# Interface edits in an antibody Fv against an ANTAR domain-containing protein

The starting design is a 226-residue antibody Fv modelled against an ANTAR domain-containing protein from Pseudomonadota, where it sits across a loop and the neighbouring helices. All structures and outcomes here come from computed predictions of the interface, not from measurements.

Target sequence, possibly a single domain of the protein: MEDAAMNLQRTIEIARTAARMGGPGPLSTGEALTAALVLNRHDWLAEMGYTIAQALDRIDSDTAQHLRDAERVLRLEVP

Starting design: VH: QVQLVQSGAEVKKPGASVKVSCKAFGYTFTSLALHWVRQAPGQGLEWVGWIDPKTGVSNYAQKFQGRVTMTRDTSISTAYMELSRLRSDDTAVYYCARLLNLNPRFDIWGQGTMVTVSS VL: DIQMTQSPSSVSASVGDRVTIACRASESIDDDLNWYQQRPGKAPQLLIYAASNLASGVPSRFSGSGSGTDFTLTINSLQPEDFATYYCQQKSSSPFTFGGGTKLEIK

Structure prediction before any mutation:
Amino acid sequence: MEDAAMNLQRTIEIARTAARMGGPGPLSTGEALTAALVLNRHDWLAEMGYTIAQALDRIDSDTAQHLRDAERVLRLEVP
Amino acid sequence: QVQLVQSGAEVKKPGASVKVSCKAFGYTFTSLALHWVRQAPGQGLEWVGWIDPKTGVSNYAQKFQGRVTMTRDTSISTAYMELSRLRSDDTAVYYCARLLNLNPRFDIWGQGTMVTVSS
Amino acid sequence: DIQMTQSPSSVSASVGDRVTIACRASESIDDDLNWYQQRPGKAPQLLIYAASNLASGVPSRFSGSGSGTDFTLTINSLQPEDFATYYCQQKSSSPFTFGGGTKLEIK
């Protein structure tokens, strides 16, 4: 299905954008939490007032399914 | 005083392009994203996209993808929005607005730039 | 995209009245909702953020409540300067979307 490939690509792009900016700044709440989870930025989660469990509950289930793969892709691109 | 000052009104023909500027005063220009929001006459507000002035990274609403370009010049604390292939339904007031990072919200808005597209 | 529906589209009221404006999201947005006031010919101004927090300089007669999909802006004891259009806006997911507006007119 087209949705799974598009969701992974979107998840990667959100995280890549936040990494490039050094923060989630202009992103929506869902995008910011996604980026924080993918990039392992617990300081961003804390600043937004979310625990990991709250962040996972807040993002949709399709996005949550792609967190591991998105992190893996970004490790290959960013040290 | 924190302030966003926009360029003056523009009248354009269909098919042309317009470039609106937004100059920041009273805060560190590169510290916060700038968003563009438009309002057609008598209508509500429509989000166009954002630019991060520090890096130049931008993101556009799908509706405008391919027609809008957001840029900035950090040496003069100025952001720009260019909209191409104008059509009559692009007639609107275009606002720049500063988005605060924590609990994102538009706390400071420019005065607006009227763009009229008529044949 | 998350659709934001405001009701009513307009309301007539008198100075001193209490007015309530509703905003409904097409899916849950938790408390990711902002309210803006727009006076005729002026840019919008932030009123309330995160559903219930008053922005700096906003009078206490304004209040916001709600979470999930149903939100309310309340203005107690209307003043002449409160006659404007009010917009809700969600920040839960991209693109940011606004409600259609509620015009508050003097009776």

Numbering is sequential along each chain and follows no antibody scheme. Heavy-chain A33, W50 and L99 gather around target P26 in the loop, while heavy-chain W50, D52 and V57 cover target M21 on a helix. Light-chain K91, S92 and F96 engage the target from S28 to G30, and light-chain D30 and D32 form salt bridges with target R58.

Each candidate is built from, and compared with, the best design so far, called the incumbent.

## Light-chain D30E

Light-chain D30E, in CDR-L1, leaves predicted affinity essentially unchanged. Glutamate keeps the aspartate's packing and salt bridge with target R58, and its longer side chain adds a hydrogen bond to target Y50. That bond brings no evident benefit, and the starting design remains the incumbent.

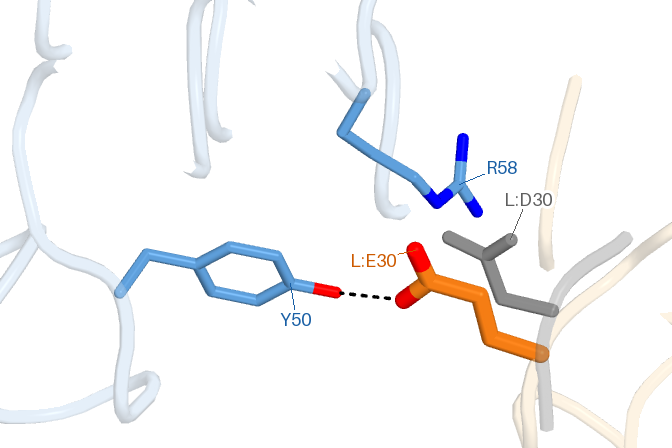
Light-chain D30E is shown near target Y50 and R58, with the old side chain in gray, the new one in orange and target residues in blue. These views use one predicted model apiece and draw its polar contacts as dashes; the text follows the consensus of the predictions, so the two can differ.

## Light-chain D32S/S94K/F96I

The candidate carrying light-chain D32S/S94K/F96I is expected to be a weaker binder. In the incumbent, D32 in CDR-L1 hydrogen-bonds to target T29 and pairs with target R58. In CDR-L3, F96 rests against target S28, while S94 only grazes target S28 and E31.

The candidate cannot be placed reliably on the target, so its contacts are unknown. Losing the carboxylate or the aromatic ring could plausibly matter, but no edit is isolated and none is kept.

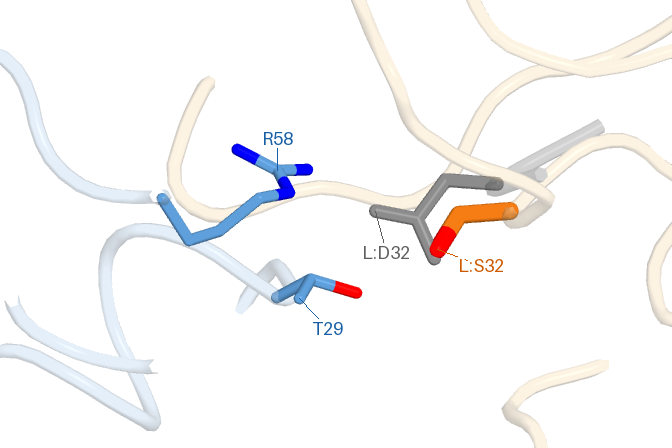
Light-chain D32S is shown with target T29 and R58, with the candidate laid onto the earlier design's pose.

## Heavy-chain L99Q

Heavy-chain L99Q, in CDR-H3, gives a large predicted gain. Leucine offers only nonpolar contact with target P26. Glutamine preserves that contact and adds a hydrogen bond to the backbone of target G25. Because glycine has no side chain to shield its backbone, it is an accessible partner for an amide, which probably explains the gain. This candidate becomes the incumbent.

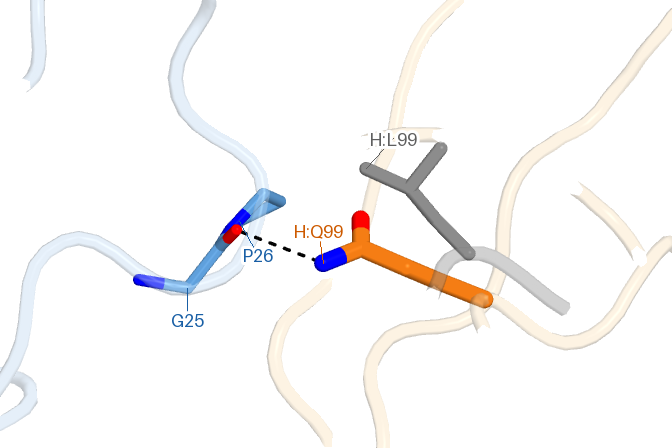
Heavy-chain L99Q is shown beside target G25 and P26.

## Light-chain D30F

With light-chain D30F, the modelled interaction holds steady. The aspartate's salt bridge to target R58 gives way to phenylalanine packing against the same residue, and light-chain S92 gains a backbone hydrogen bond to that arginine. Aromatic rings can sit favorably against arginine, so the new contacts may offset the lost charge pair. The incumbent is retained.

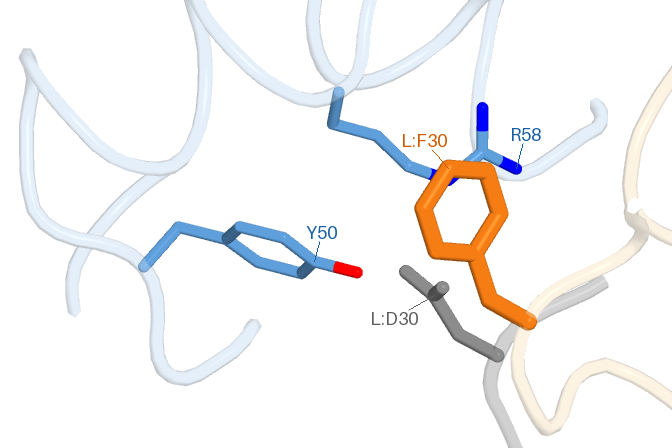
Light-chain D30F is shown near target Y50 and R58.

## Heavy-chain P104N

Heavy-chain P104N, in CDR-H3, makes no appreciable difference to predicted affinity. Proline lies at the fringe of target P26 and L27, whereas asparagine hydrogen-bonds to the backbone of L27. The contacts do not explain why this bond fails to help, and the candidate is set aside.

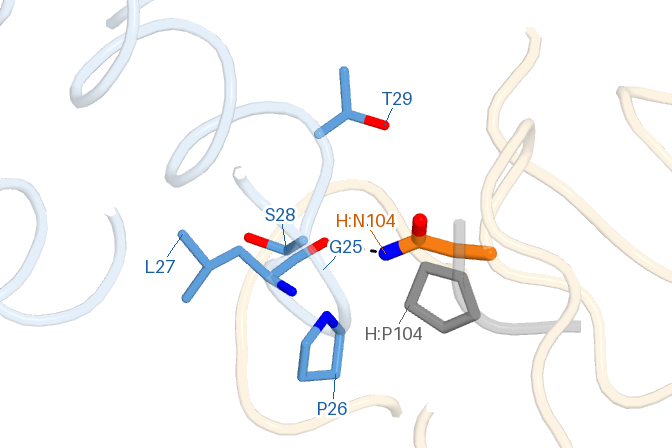
Heavy-chain P104N is shown along the target stretch from G25 to T29.

## Heavy-chain W50V/N103L with light-chain S93V

Combining heavy-chain W50V/N103L with light-chain S93V produces a large predicted loss. In the incumbent, heavy-chain W50 in CDR-H2 spans target T17, M21 and P26. Heavy-chain N103 in CDR-H3 only skims target G25, as light-chain S93 in CDR-L3 does target S28.

No dependable binding pose emerges for the candidate. Valine's inability to fill the tryptophan's space is the likeliest cause, although this candidate cannot separate the three edits. All are discarded.

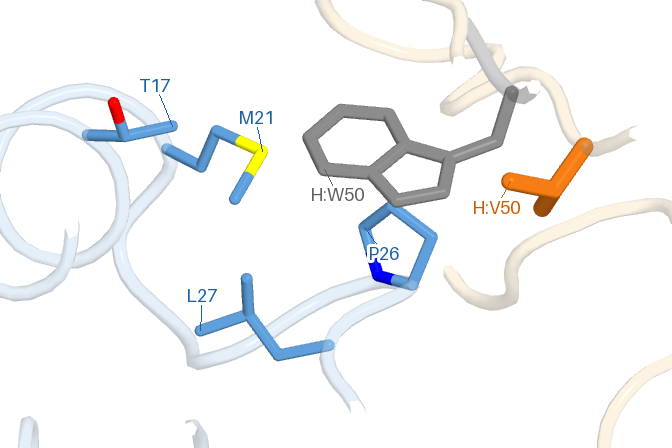
Heavy-chain W50V is shown with target T17, M21, P26 and L27.

## Heavy-chain W50L

Heavy-chain W50L alone is expected to reduce affinity sharply. The indole ring links target T17 and M21 on the helix with P26 in the loop, and with leucine the placement of the Fv is again uncertain. Leucine is also hydrophobic, so the position appears to depend on something more, probably tryptophan's broad, flat surface. W50 stays.

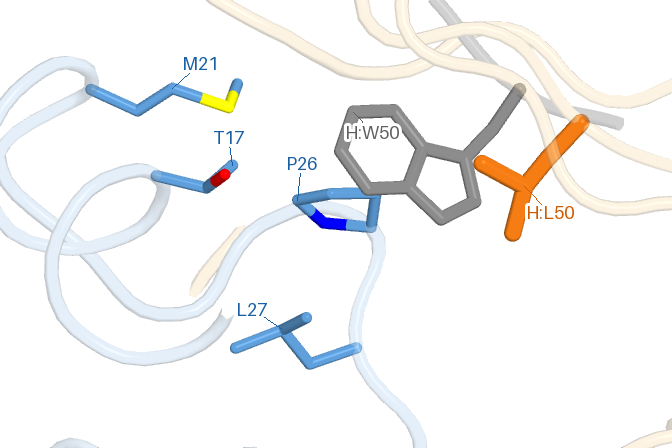
Heavy-chain W50L is shown among target T17, M21, P26 and L27.

## Heavy-chain K54S

The modelled interaction gets weaker with heavy-chain K54S, in CDR-H2. The incumbent's lysine hydrogen-bonds to the backbone of target M21, while serine makes no consistent contact with the target. Serine can also donate a hydrogen bond, but it is probably too short to reach. The edit is dropped.

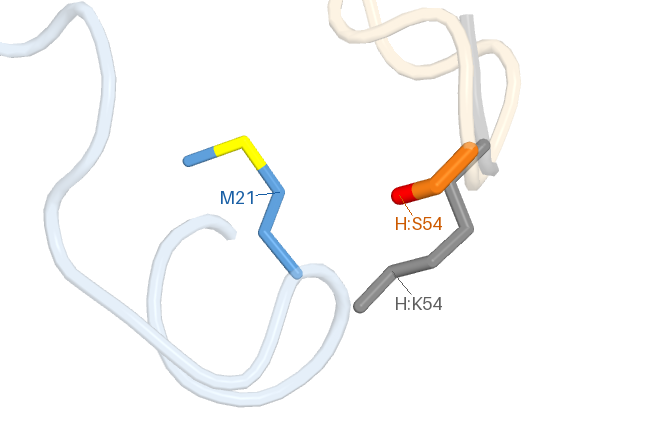
Heavy-chain K54S is shown near target M21.

## Heavy-chain D52S

Heavy-chain D52S, in the same loop, brings a predicted loss. Aspartate lies against target M21, and serine retains only a glancing contact. The aspartate has no salt bridge to the target, so its value may lie in filling space or in shaping CDR-H2. The incumbent keeps D52.

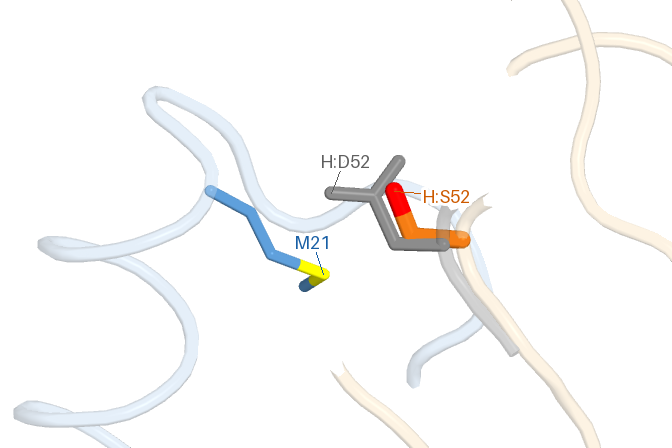
Heavy-chain D52S is shown beside target M21.

## Light-chain K91Y

Light-chain K91Y, in CDR-L3, is expected to enhance affinity. Both residues make a backbone-to-backbone hydrogen bond with target T29, but tyrosine gives up the lysine's additional bond to that threonine. The contacts therefore do not account for the gain, though an aromatic ring may fit this part of the Fv better than a flexible, charged side chain. The edit joins heavy-chain L99Q in the new incumbent.

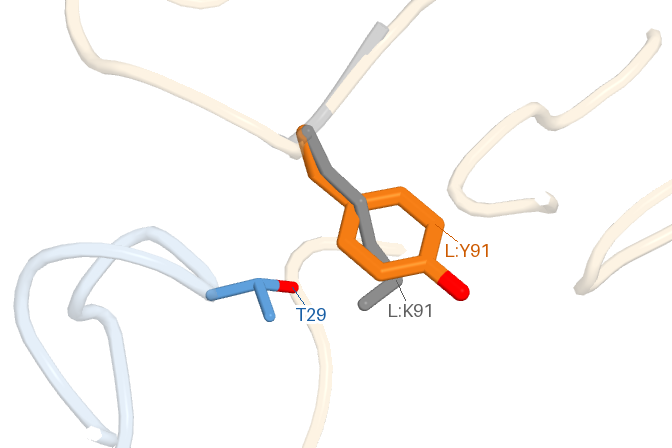
Light-chain K91Y is shown with target T29.

## Heavy-chain L102K

Predicted affinity stays level with heavy-chain L102K, in CDR-H3. Leucine contacts target E47 and M48, whereas lysine contacts only E47 and forms no salt bridge despite the opposite charges. A hydrogen bond from heavy-chain W50 to the backbone of target P26 also disappears. The added charge seems to offer no net advantage, and the edit is not carried forward.

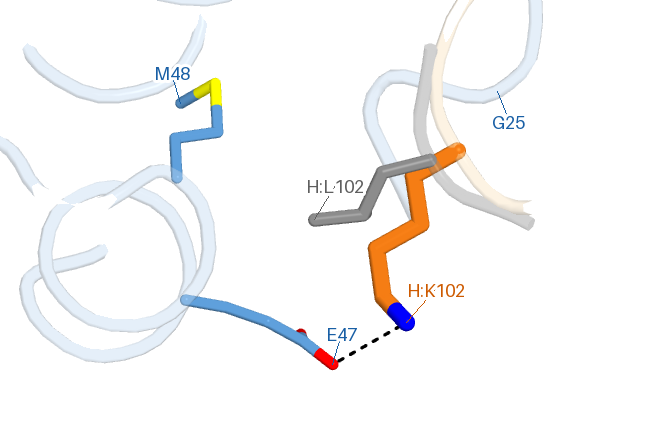
Heavy-chain L102K is shown with target G25, E47 and M48.

## Light-chain D30F in the Y91 background

Light-chain D30F, now made alongside light-chain Y91, is again predicted to be neutral. Phenylalanine maintains contact with target R58 while the salt bridge is lost, which suggests that this position does not need a negative charge. The incumbent is unchanged.

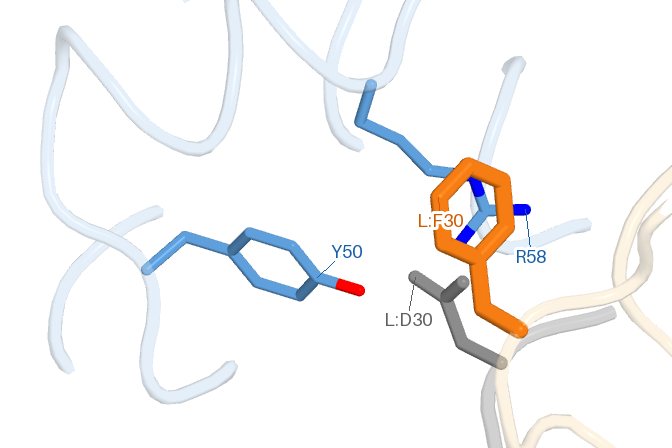
Light-chain D30F is shown beside target Y50 and R58.

## Heavy-chain V57I/P104N with light-chain D30F

The candidate combining heavy-chain V57I/P104N with light-chain D30F is expected to be a stronger binder. In CDR-H2, isoleucine covers target R20 and M21 as valine does, with slightly more hydrocarbon. Heavy-chain N104 replaces the proline's marginal contact with hydrogen bonds to the backbone of target P26 and L27. Light-chain F30 lies against target R58 without the salt bridge, and heavy-chain W50 loses its bond to the backbone of target P26.

P104N and D30F are each neutral alone, although P104N is tested on an earlier incumbent, and V57I is not tested separately. The gain could thus reflect fuller packing by isoleucine or the edits acting together. All three pass into the new incumbent.

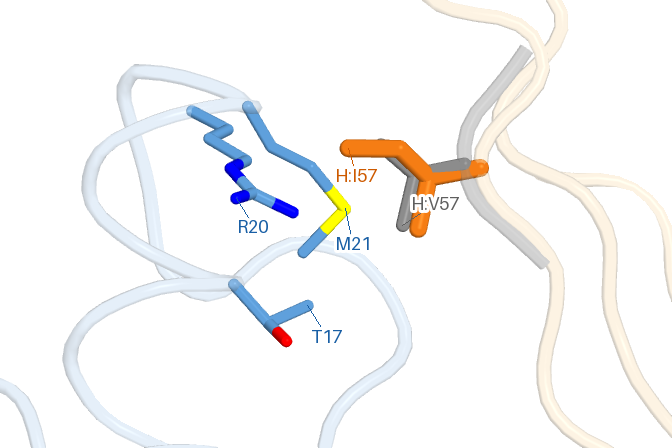
Heavy-chain V57I is shown with target T17, R20 and M21.

## Light-chain F30W

Light-chain F30W yields neither a predicted gain nor a loss. Tryptophan rests against target R58 just as phenylalanine does, and its larger ring finds no further partner. Extra aromatic surface appears unnecessary here, so F30 is retained.

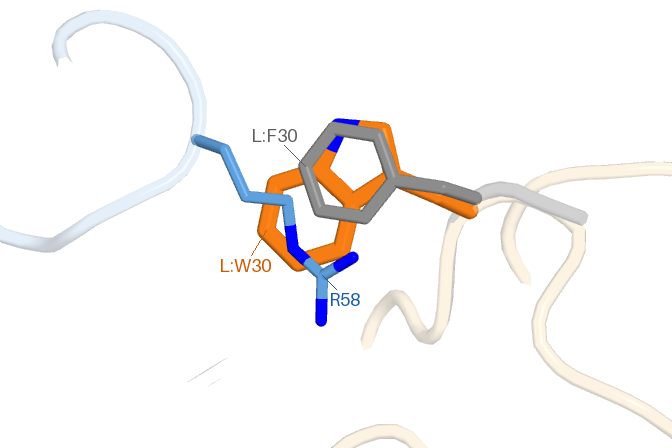
Light-chain F30W is shown next to target R58.

## Heavy-chain A33F

With heavy-chain A33F, in CDR-H1, the modelled interaction is about as strong as before. Alanine contacts target P26, and phenylalanine extends that contact to G25. Heavy-chain W50 also picks up contact with target T17, but heavy-chain K54 loses its hydrogen bond to the backbone of target M21. These changes may cancel, and the incumbent keeps alanine.

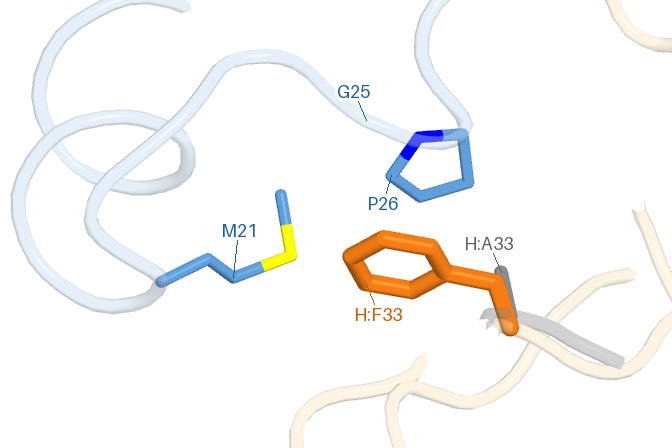
Heavy-chain A33F is shown with target M21, G25 and P26.

## Heavy-chain N104H

Heavy-chain N104H is expected to leave affinity much the same. Histidine reproduces the asparagine's hydrogen bonds to the backbone of target P26 and L27 and adds packing against P26, while light-chain S92 gains a backbone hydrogen bond to target S28. Either polar side chain seems able to serve this stretch of backbone, and N104 stays.

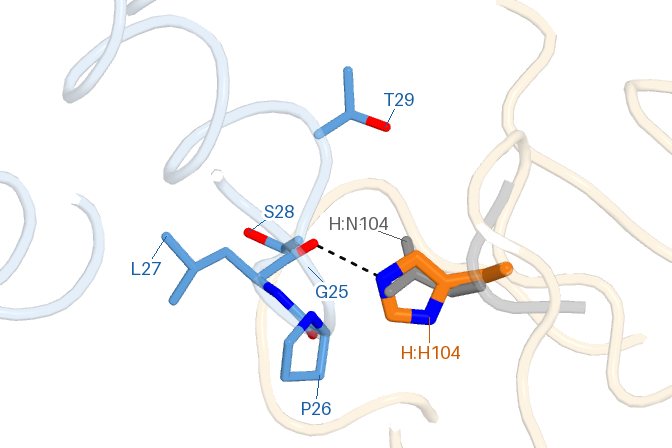
Heavy-chain N104H is shown along target residues G25 to T29.

## The resulting design

The best design overall carries heavy-chain V57I/L99Q/P104N and light-chain D30F/K91Y. It is expected to be a much stronger binder than the starting design, and its interface is predicted with confidence.

Final design: VH: QVQLVQSGAEVKKPGASVKVSCKAFGYTFTSLALHWVRQAPGQGLEWVGWIDPKTGISNYAQKFQGRVTMTRDTSISTAYMELSRLRSDDTAVYYCARQLNLNNRFDIWGQGTMVTVSS VL: DIQMTQSPSSVSASVGDRVTIACRASESIFDDLNWYQQRPGKAPQLLIYAASNLASGVPSRFSGSGSGTDFTLTINSLQPEDFATYYCQQYSSSPFTFGGGTKLEIK

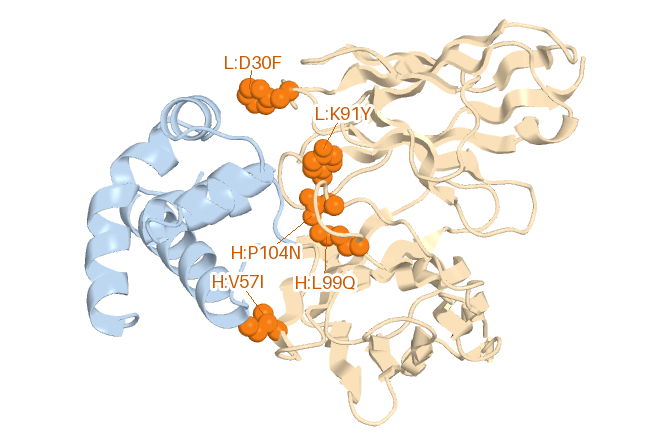
The whole final complex is shown with the target in pale blue, the binder in pale orange and the side chains that differ from the start as orange spheres.

## What the target wants from a binder

The predictions favor polar side chains that reach the target's loop backbone from G25 to L27. The clearest case is glutamine at heavy-chain 99, which bonds to target G25 while staying against P26. Asparagine or histidine suits heavy-chain 104, although no independent benefit is shown there.

Around target M21, the predictions favor tryptophan at heavy-chain 50, aspartate at 52 and the long reach of lysine at 54, with a branched hydrophobic residue at 57. Shortening the side chain at 50, 52 or 54 is expected to reduce affinity and is best avoided, above all at the tryptophan.

On the light chain, tyrosine is preferred to lysine at 91, and the backbone at 91 and 92 pairs with target T29 and G30. The acidic light-chain D32 and aromatic F96 are prudent to keep, though they are tested only within a combined change. Light-chain 30 accepts acidic or aromatic residues beside target R58. Extra bulk there or at heavy-chain 33, or a positive charge at heavy-chain 102, brings no predicted gain on its own.